Client: A phenylalanine sits amid the largely greasy, helical site on my target, Protein GrpE.

The target sequence is: MAEGKHAMEKGKKEVKQETKESKQNDEIIEIKKENETLKIQLDETNDRLKRIAAEFDNYKKRNEKEKVGMYSSVMADVVSNFLPVIDNLEKAVASQTEDEGYKQGVELVLKQFKDVLKANGVTEIEAVGKTFDPELHEAVSLVVDENLGEKEVKEEYRKGYKIGDKVIRHSMVVVAN

My starting minibinder is: GYFKRFLRDMKEIKRDLERLYKKQLKSLEIAEQLEKVLEFYENNPELIEEIEEKFDEIEKKFQ

Predicted starting complex, target first:
Amino acid sequence: MAEGKHAMEKGKKEVKQETKESKQNDEIIEIKKENETLKIQLDETNDRLKRIAAEFDNYKKRNEKEKVGMYSSVMADVVSNFLPVIDNLEKAVASQTEDEGYKQGVELVLKQFKDVLKANGVTEIEAVGKTFDPELHEAVSLVVDENLGEKEVKEEYRKGYKIGDKVIRHSMVVVAN
Amino acid sequence: GYFKRFLRDMKEIKRDLERLYKKQLKSLEIAEQLEKVLEFYENNPELIEEIEEKFDEIEKKFQ
Repeated sequence: MAEGKHAMEKGKKEVKQETKESKQNDEIIEIKKENETLKIQLDETNDRLKRIAAEFDNYKKRNEKEKVGMYSSVMADVVSNFLPVIDNLEKAVASQTEDEGYKQGVELVLKQFKDVLKANGVTEIEAVGKTFDPELHEAVSLVVDENLGEKEVKEEYRKGYKIGDKVIRHSMVVVAN
Repeated sequence: GYFKRFLRDMKEIKRDLERLYKKQLKSLEIAEQLEKVLEFYENNPELIEEIEEKFDEIEKKFQ
């Protein structure tokens, strides 16, 4: 009678201890499941963030290219009206004159004009010494020159100008070979 | 805006041509050529404002 009561008490104590450990294990399993779900959600959110950032970068690059193109389009039409003036300045600088003060003055004004064009994104098209490119140059004559390469620009009769990738006016050139 | 500043810079170039050290006839001819282009815009102020509006629209679009 005393031994059975002692054994029954011991059995009750083991059952109570196992039930407490089983509840703690169930809580740990549930926390681990929640942790794994949160990790998956974090990874998915991070991937979405990276994709949005890349799309935003692409959008910014496209917008900048379009903005430059729109500025270039408006400005090219305006600048084309002024190009005959700079052409005459170029001729005045190239002319032989006995008045050195005048020549130096015209050279300074030509530089000022070029600086204004450059400040507005307008640059000269490279011509002499370059390979002829029909997108940049207009050939007004062809010559044979043994000292020059095939389709090399020998001489520039009139400067061409560009703004960004837009050609305002082609260079007029003499092409060798 | 941008275009009015560009026109102002061109007017300064015209004044510099007119003031050249010895006032050679050639420099006055070039100044007159530049004046004709500037007068086209001055006689058409609505075109100046149209061009300025295009630059303003570009700035707003890509702000």

Consultant: That is target F82, which binder F6, M10, L34, V37, L38 and Y41 all touch. Residues we discuss numbered 63 or higher are the target's, and the rest are the binder's. Every structure and outcome here is computed, with no input from binding measurements.

Client: How does F62L affect the favourability of binding?

Consultant: It is predicted to fall sharply. In helix 3, F62 lies against target N63, E66, K67 and M70, while the leucine design has no reliable pose. The broad ring probably covers surface that leucine cannot.

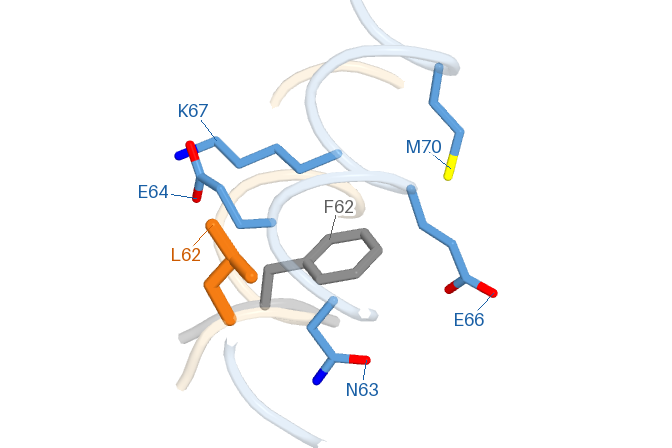
F62L beside target N63, E66, K67 and M70, with the old side chain gray, the new one orange and target residues blue. Throughout, dashed lines are the polar contacts of just the one model drawn; the description keeps to bonds found in a majority of the models.

Client: Is the E12H, Q24Y design predicted to bind more strongly?

Consultant: No, more weakly. Position 12 loses a glancing touch on target Q112. In the loop, Y24 trades glutamine's hydrogen bond to target D99 for packing and a bond to the Y102 backbone, while binder Q33 loses its bond to the P84 backbone. The losses may outweigh the gains.

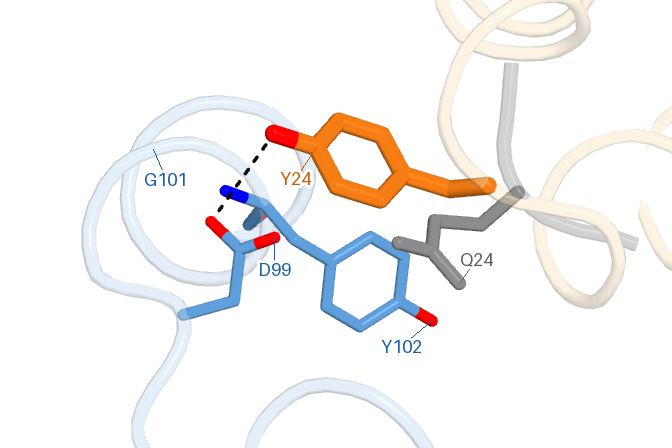
Q24Y with target D99, G101 and Y102.

Client: Which way does affinity move with K23Y and K26V?

Consultant: Upward in the prediction, so this becomes the parent, the design we build on. Y23 makes no lasting contact and V26 only grazes target Y102, so their own contacts don't explain it. The effect may be indirect: binder L20 now reaches V109, and L25 reaches Y102.

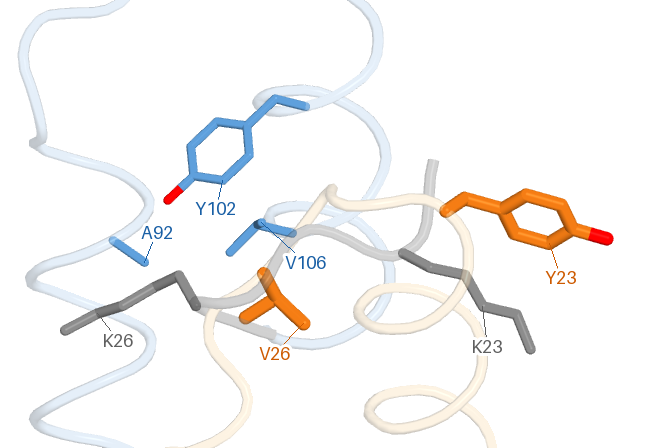
K23Y and K26V with target A92, Y102 and V106.

Client: What does F6Q do to the favourability of binding?

Consultant: Predicted favourability drops steeply. F6 in helix 1 nestles among target M75, V78, F82 and V116, whereas Q6 gives no dependable pose. A polar amide likely suits that oily patch poorly.

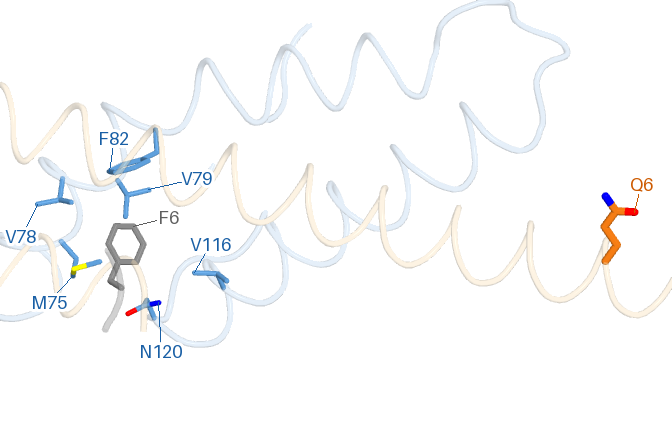
F6Q laid onto the parent's pose, with target M75, V78, F82 and V116.

Client: Should I58W bind more strongly?

Consultant: No, it is modelled as weaker. Tryptophan adds target K67 and Y71 to isoleucine's M70 contact, but distant binder Q33 loses its packing against P84 and V85. The bulk may change how the binder sits.

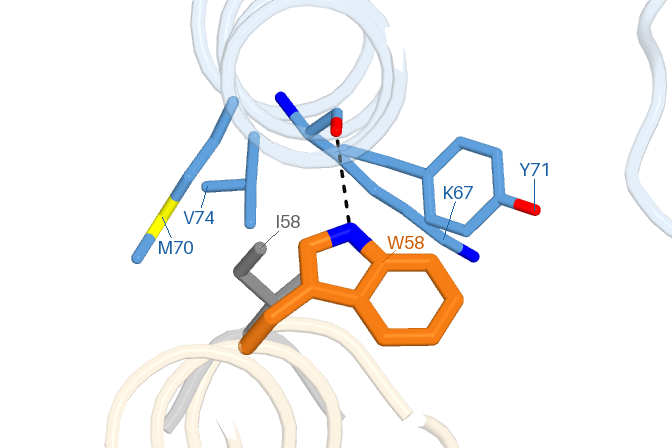
I58W with target K67, M70, Y71 and V74.

Client: Where does affinity go with L34A, F55L and K61R?

Consultant: Predicted affinity rises, making this the parent. A34 keeps target V85 but lets go of F82, L55 covers Y71, V74 and M75 as phenylalanine did, and R61 preserves the E66 salt bridge. Contacts shift elsewhere, with binder F3 gaining M75, but no single mutation can take the credit.

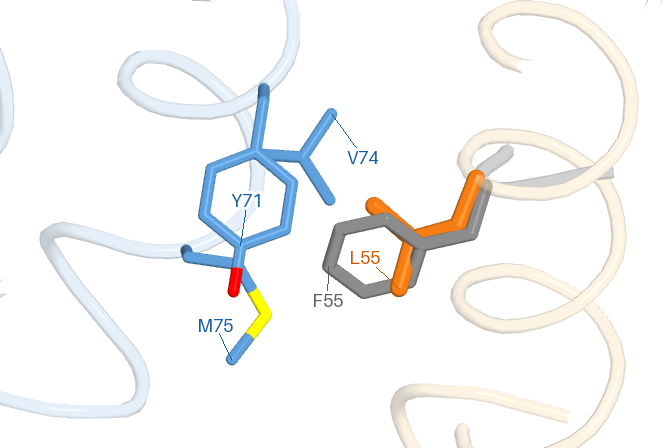
F55L with target Y71, V74 and M75.

Client: How do L55Q, E59D and R61K affect favourability?

Consultant: It is computed to go far down. Q55 holds target Y71 but loses V74 and M75, while D59 and K61 keep the salt bridges to K67 and E66. Lost hydrophobic packing at 55 is the likeliest cause.

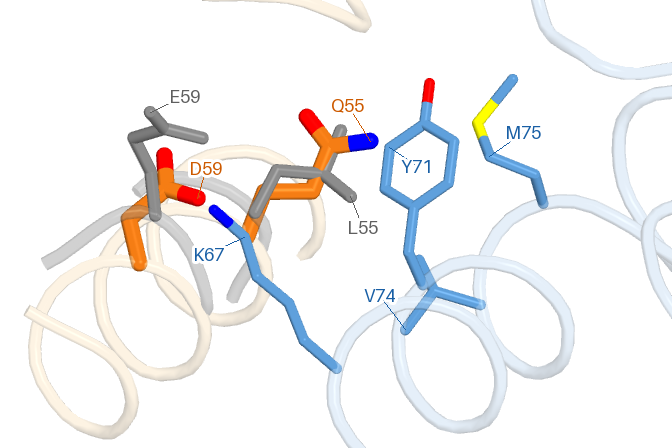
L55Q and E59D with target K67, Y71, V74 and M75.

Client: Is binding stronger with L20W, I30F and Y41W?

Consultant: No, it is predicted to be much weaker. In the parent, L20 meets target V106 and V109, I30 meets N88, and Y41 meets V78. Enlarging all three leaves no credible pose, perhaps through crowding.

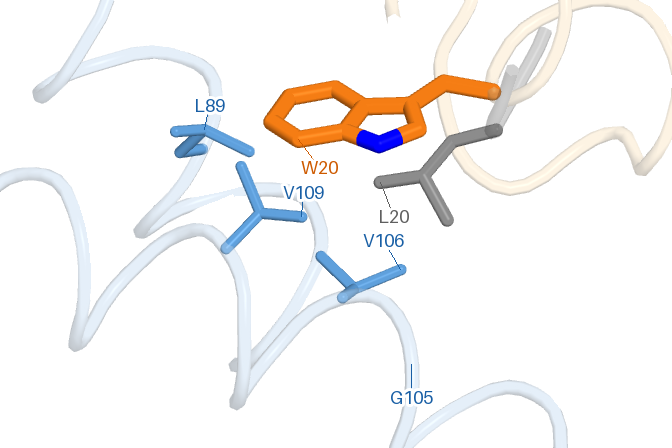
L20W laid onto the parent's pose, with target L89, G105, V106 and V109.

Client: Which way do A34L and R61M move affinity?

Consultant: Predicted affinity stays about level, and the parent stands. L34 regains target F82, while M61 exchanges the E66 salt bridge for contact with M70. Either the effects cancel or neither matters much.

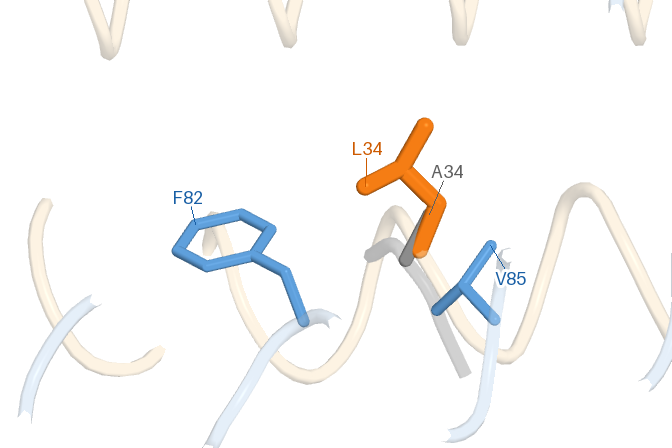
A34L with target F82 and V85.

Client: What happens to favourability with L38R and L55F?

Consultant: It plunges in the prediction. L38 rests on target F82 and L55 on Y71, V74 and M75, but this design cannot be placed with confidence. Earlier parents carried F55, so suspicion falls on putting arginine's charge against F82.

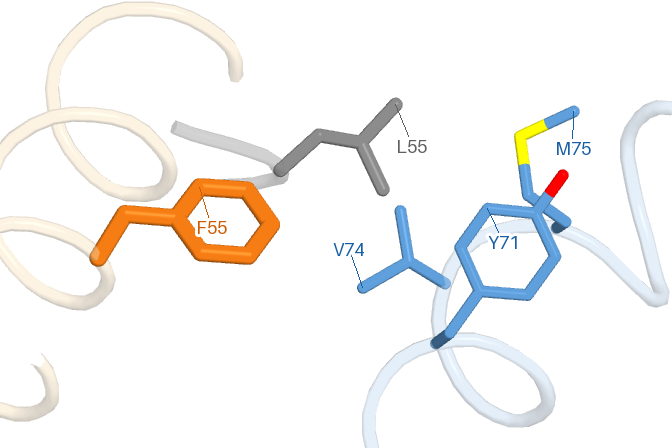
L55F laid onto the parent's pose, with target Y71, V74 and M75.

Client: Do I13L, L25G and Y41F strengthen binding?

Consultant: No, expected binding is far weaker, with no trustworthy pose. In the parent, I13 touches target Q112, F113 and V116, L25 packs against Y102 and makes a backbone hydrogen bond to it, and Y41 touches V78. Glycine removes a side chain and may loosen helix 2, though any of the three could contribute.

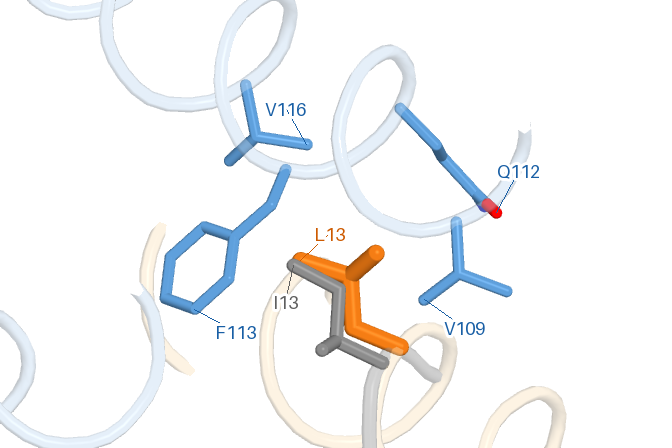
I13L with target V109, Q112, F113 and V116.

Client: Which direction does affinity take with S27P?

Consultant: Upward, as modelled, and this becomes the parent. S27 has no stable contact in the previous parent, whereas proline packs against target Y102. Binder Y23 and Q24 join it there, although D16, L17 and L20 shed contacts. Proline often fits near the start of a helix and may steady this turn.

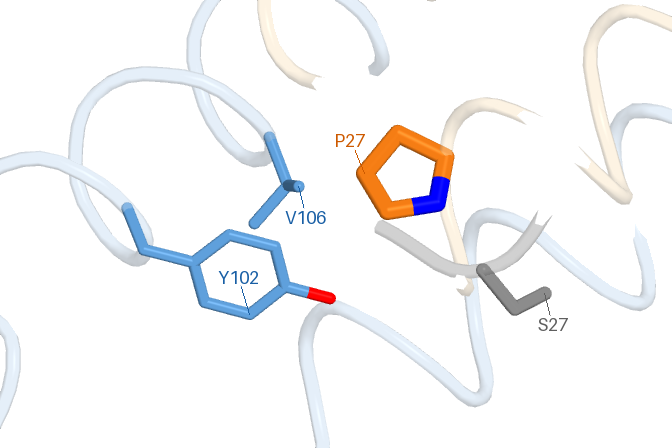
S27P with target Y102 and V106, the old binder laid onto the new pose.

Client: How does favourability respond to P27I and L55W?

Consultant: It is predicted to fall a long way, and the pose is uncertain. Isoleucine replaces the proline on target Y102, and tryptophan may be too large for leucine's place on Y71, V74 and M75. Their effects can't be separated.

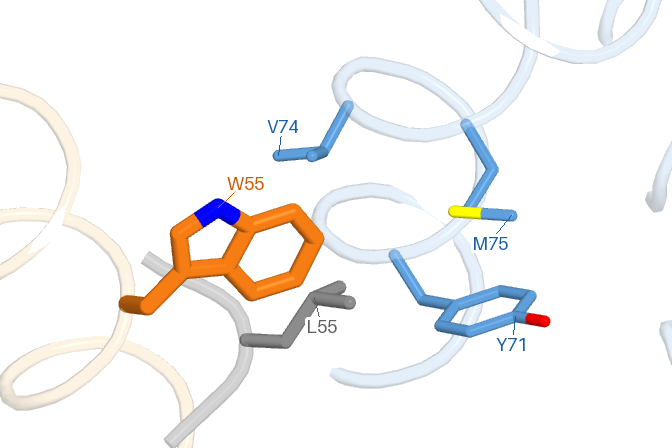
L55W laid onto the parent's pose, with target Y71, V74 and M75.

Client: Is the D9I, L55Q design expected to bind more tightly?

Consultant: No, far more weakly, with no convincing pose. The parent's D9 leans on target V116, and L55 on Y71, V74 and M75. Glutamine on that hydrophobic patch is again a suspect, though D9I may share the blame.

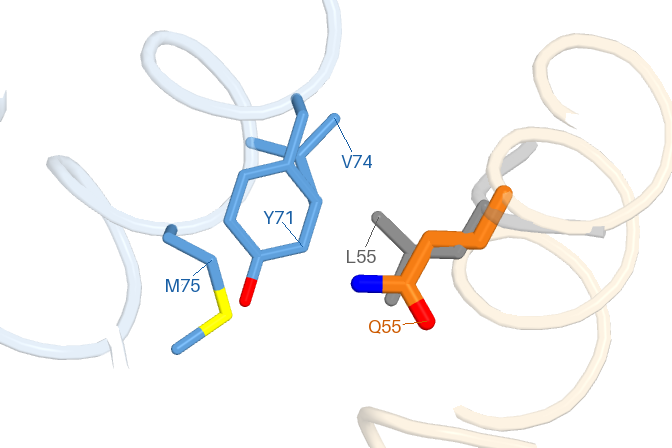
L55Q with target Y71, V74 and M75.

Client: Where do E12T, Y23W and I51L take affinity?

Consultant: Steeply downward in the prediction. Positions 12 and 51 still only skim the target, but W23 loses tyrosine's contacts with G101 and Y102, and binder Q24 and P27 also leave Y102. Disrupting that cluster plausibly explains the drop.

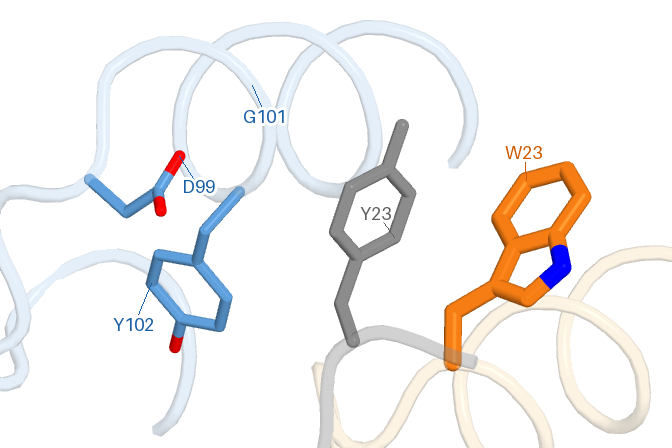
Y23W with target D99, G101 and Y102.

Client: How is favourability affected by E12K and V26K?

Consultant: It is predicted to be essentially unchanged, so the parent stays. Before and after, position 12 only brushes target Q112, and 26 brushes A92 and Y102. Such peripheral positions seem to tolerate changes in charge.

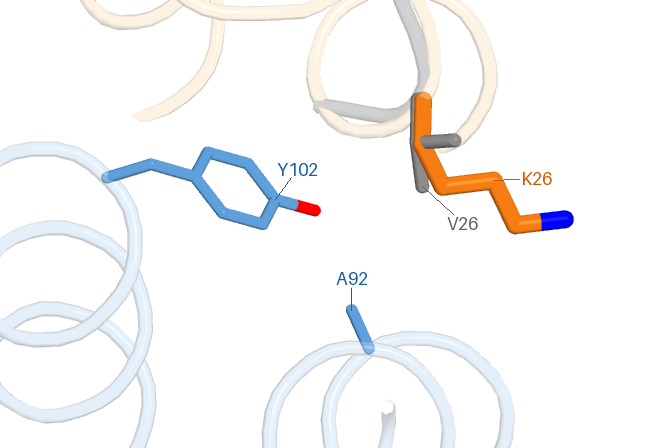
V26K with target A92 and Y102.

Client: Does the Q24F, E59D, F62Q design bind more strongly?

Consultant: No, modelled binding is much weaker. F24 adds target G101 to its Y102 contact and D59 keeps the K67 salt bridge, but Q62 swaps the ring's broad packing for a hydrogen bond to E64. The pose shifts, and binder Y23 loses its contacts. As with F62L, the missing ring is the likely problem.

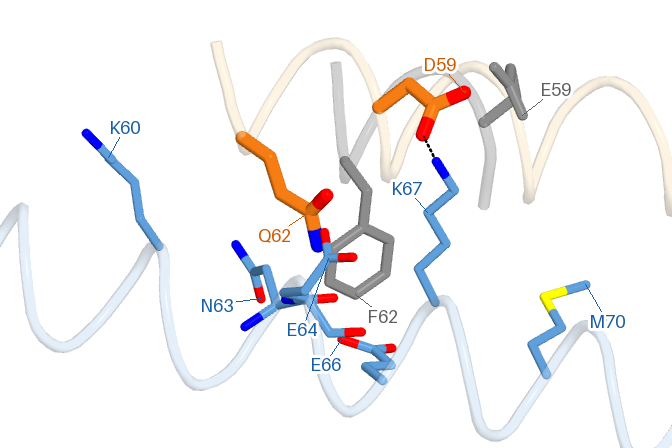
F62Q and E59D with target N63, E64, E66, K67 and M70.

Client: Which way does affinity go with Q24N and I51F?

Consultant: Predicted affinity goes far down. F51 presses on target V74 and V78, which isoleucine hardly reaches, but the shorter N24 loses Y102, and binder Y23 leaves G101 and Y102. The added packing apparently fails to compensate, or itself displaces the binder.

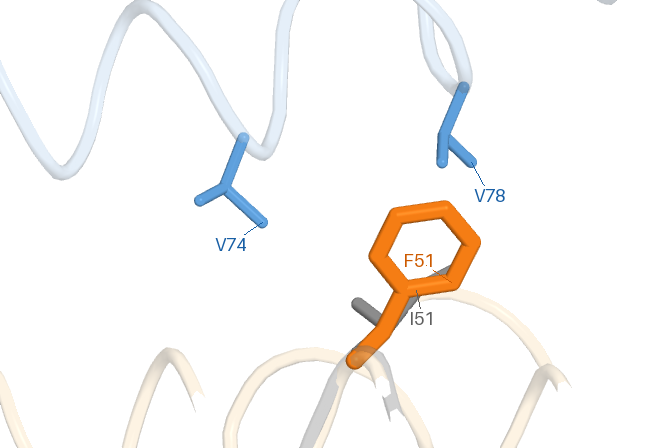
I51F with target V74 and V78.

Client: Which design comes out best overall?

Consultant: The one carrying K23Y, K26V, S27P, L34A, F55L and K61R. It is predicted to bind far better than the start, with a confidently modelled interface.

Its sequence is: GYFKRFLRDMKEIKRDLERLYKYQLVPLEIAEQAEKVLEFYENNPELIEEIEEKLDEIEKRFQ

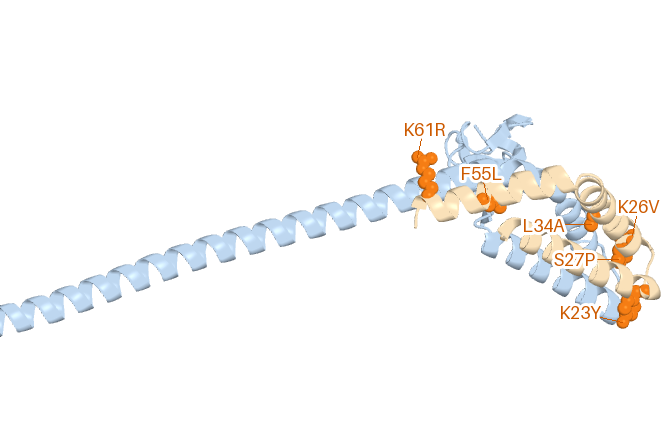
The whole final complex, with the target pale blue, the binder pale orange and side chains that differ from the start as orange spheres.

Client: So what does this target want from a binder?

Consultant: The predictions favor a hydrophobic centre, with binder F6, M10, I13, V37 and L38 covering the patch around target F82, F113 and V116. In helix 3 they favor an aromatic ring at 62 and a nonpolar side chain such as leucine at 55. Around target Y102 they favor proline at 27, accompanied by Y23 and Q24. Binder E59 and R61 pair with target K67 and E66, though the salt bridge at 61 looks replaceable.

They argue against polar or charged side chains at 6, 38 and 55, giving up the ring at 62, and adding bulk for its own sake, since every design that introduces tryptophan fares worse. The evidence is cleanest at 6, 27, 58 and 62, where mutations appear alone, and the rest is inferred from combinations and contacts.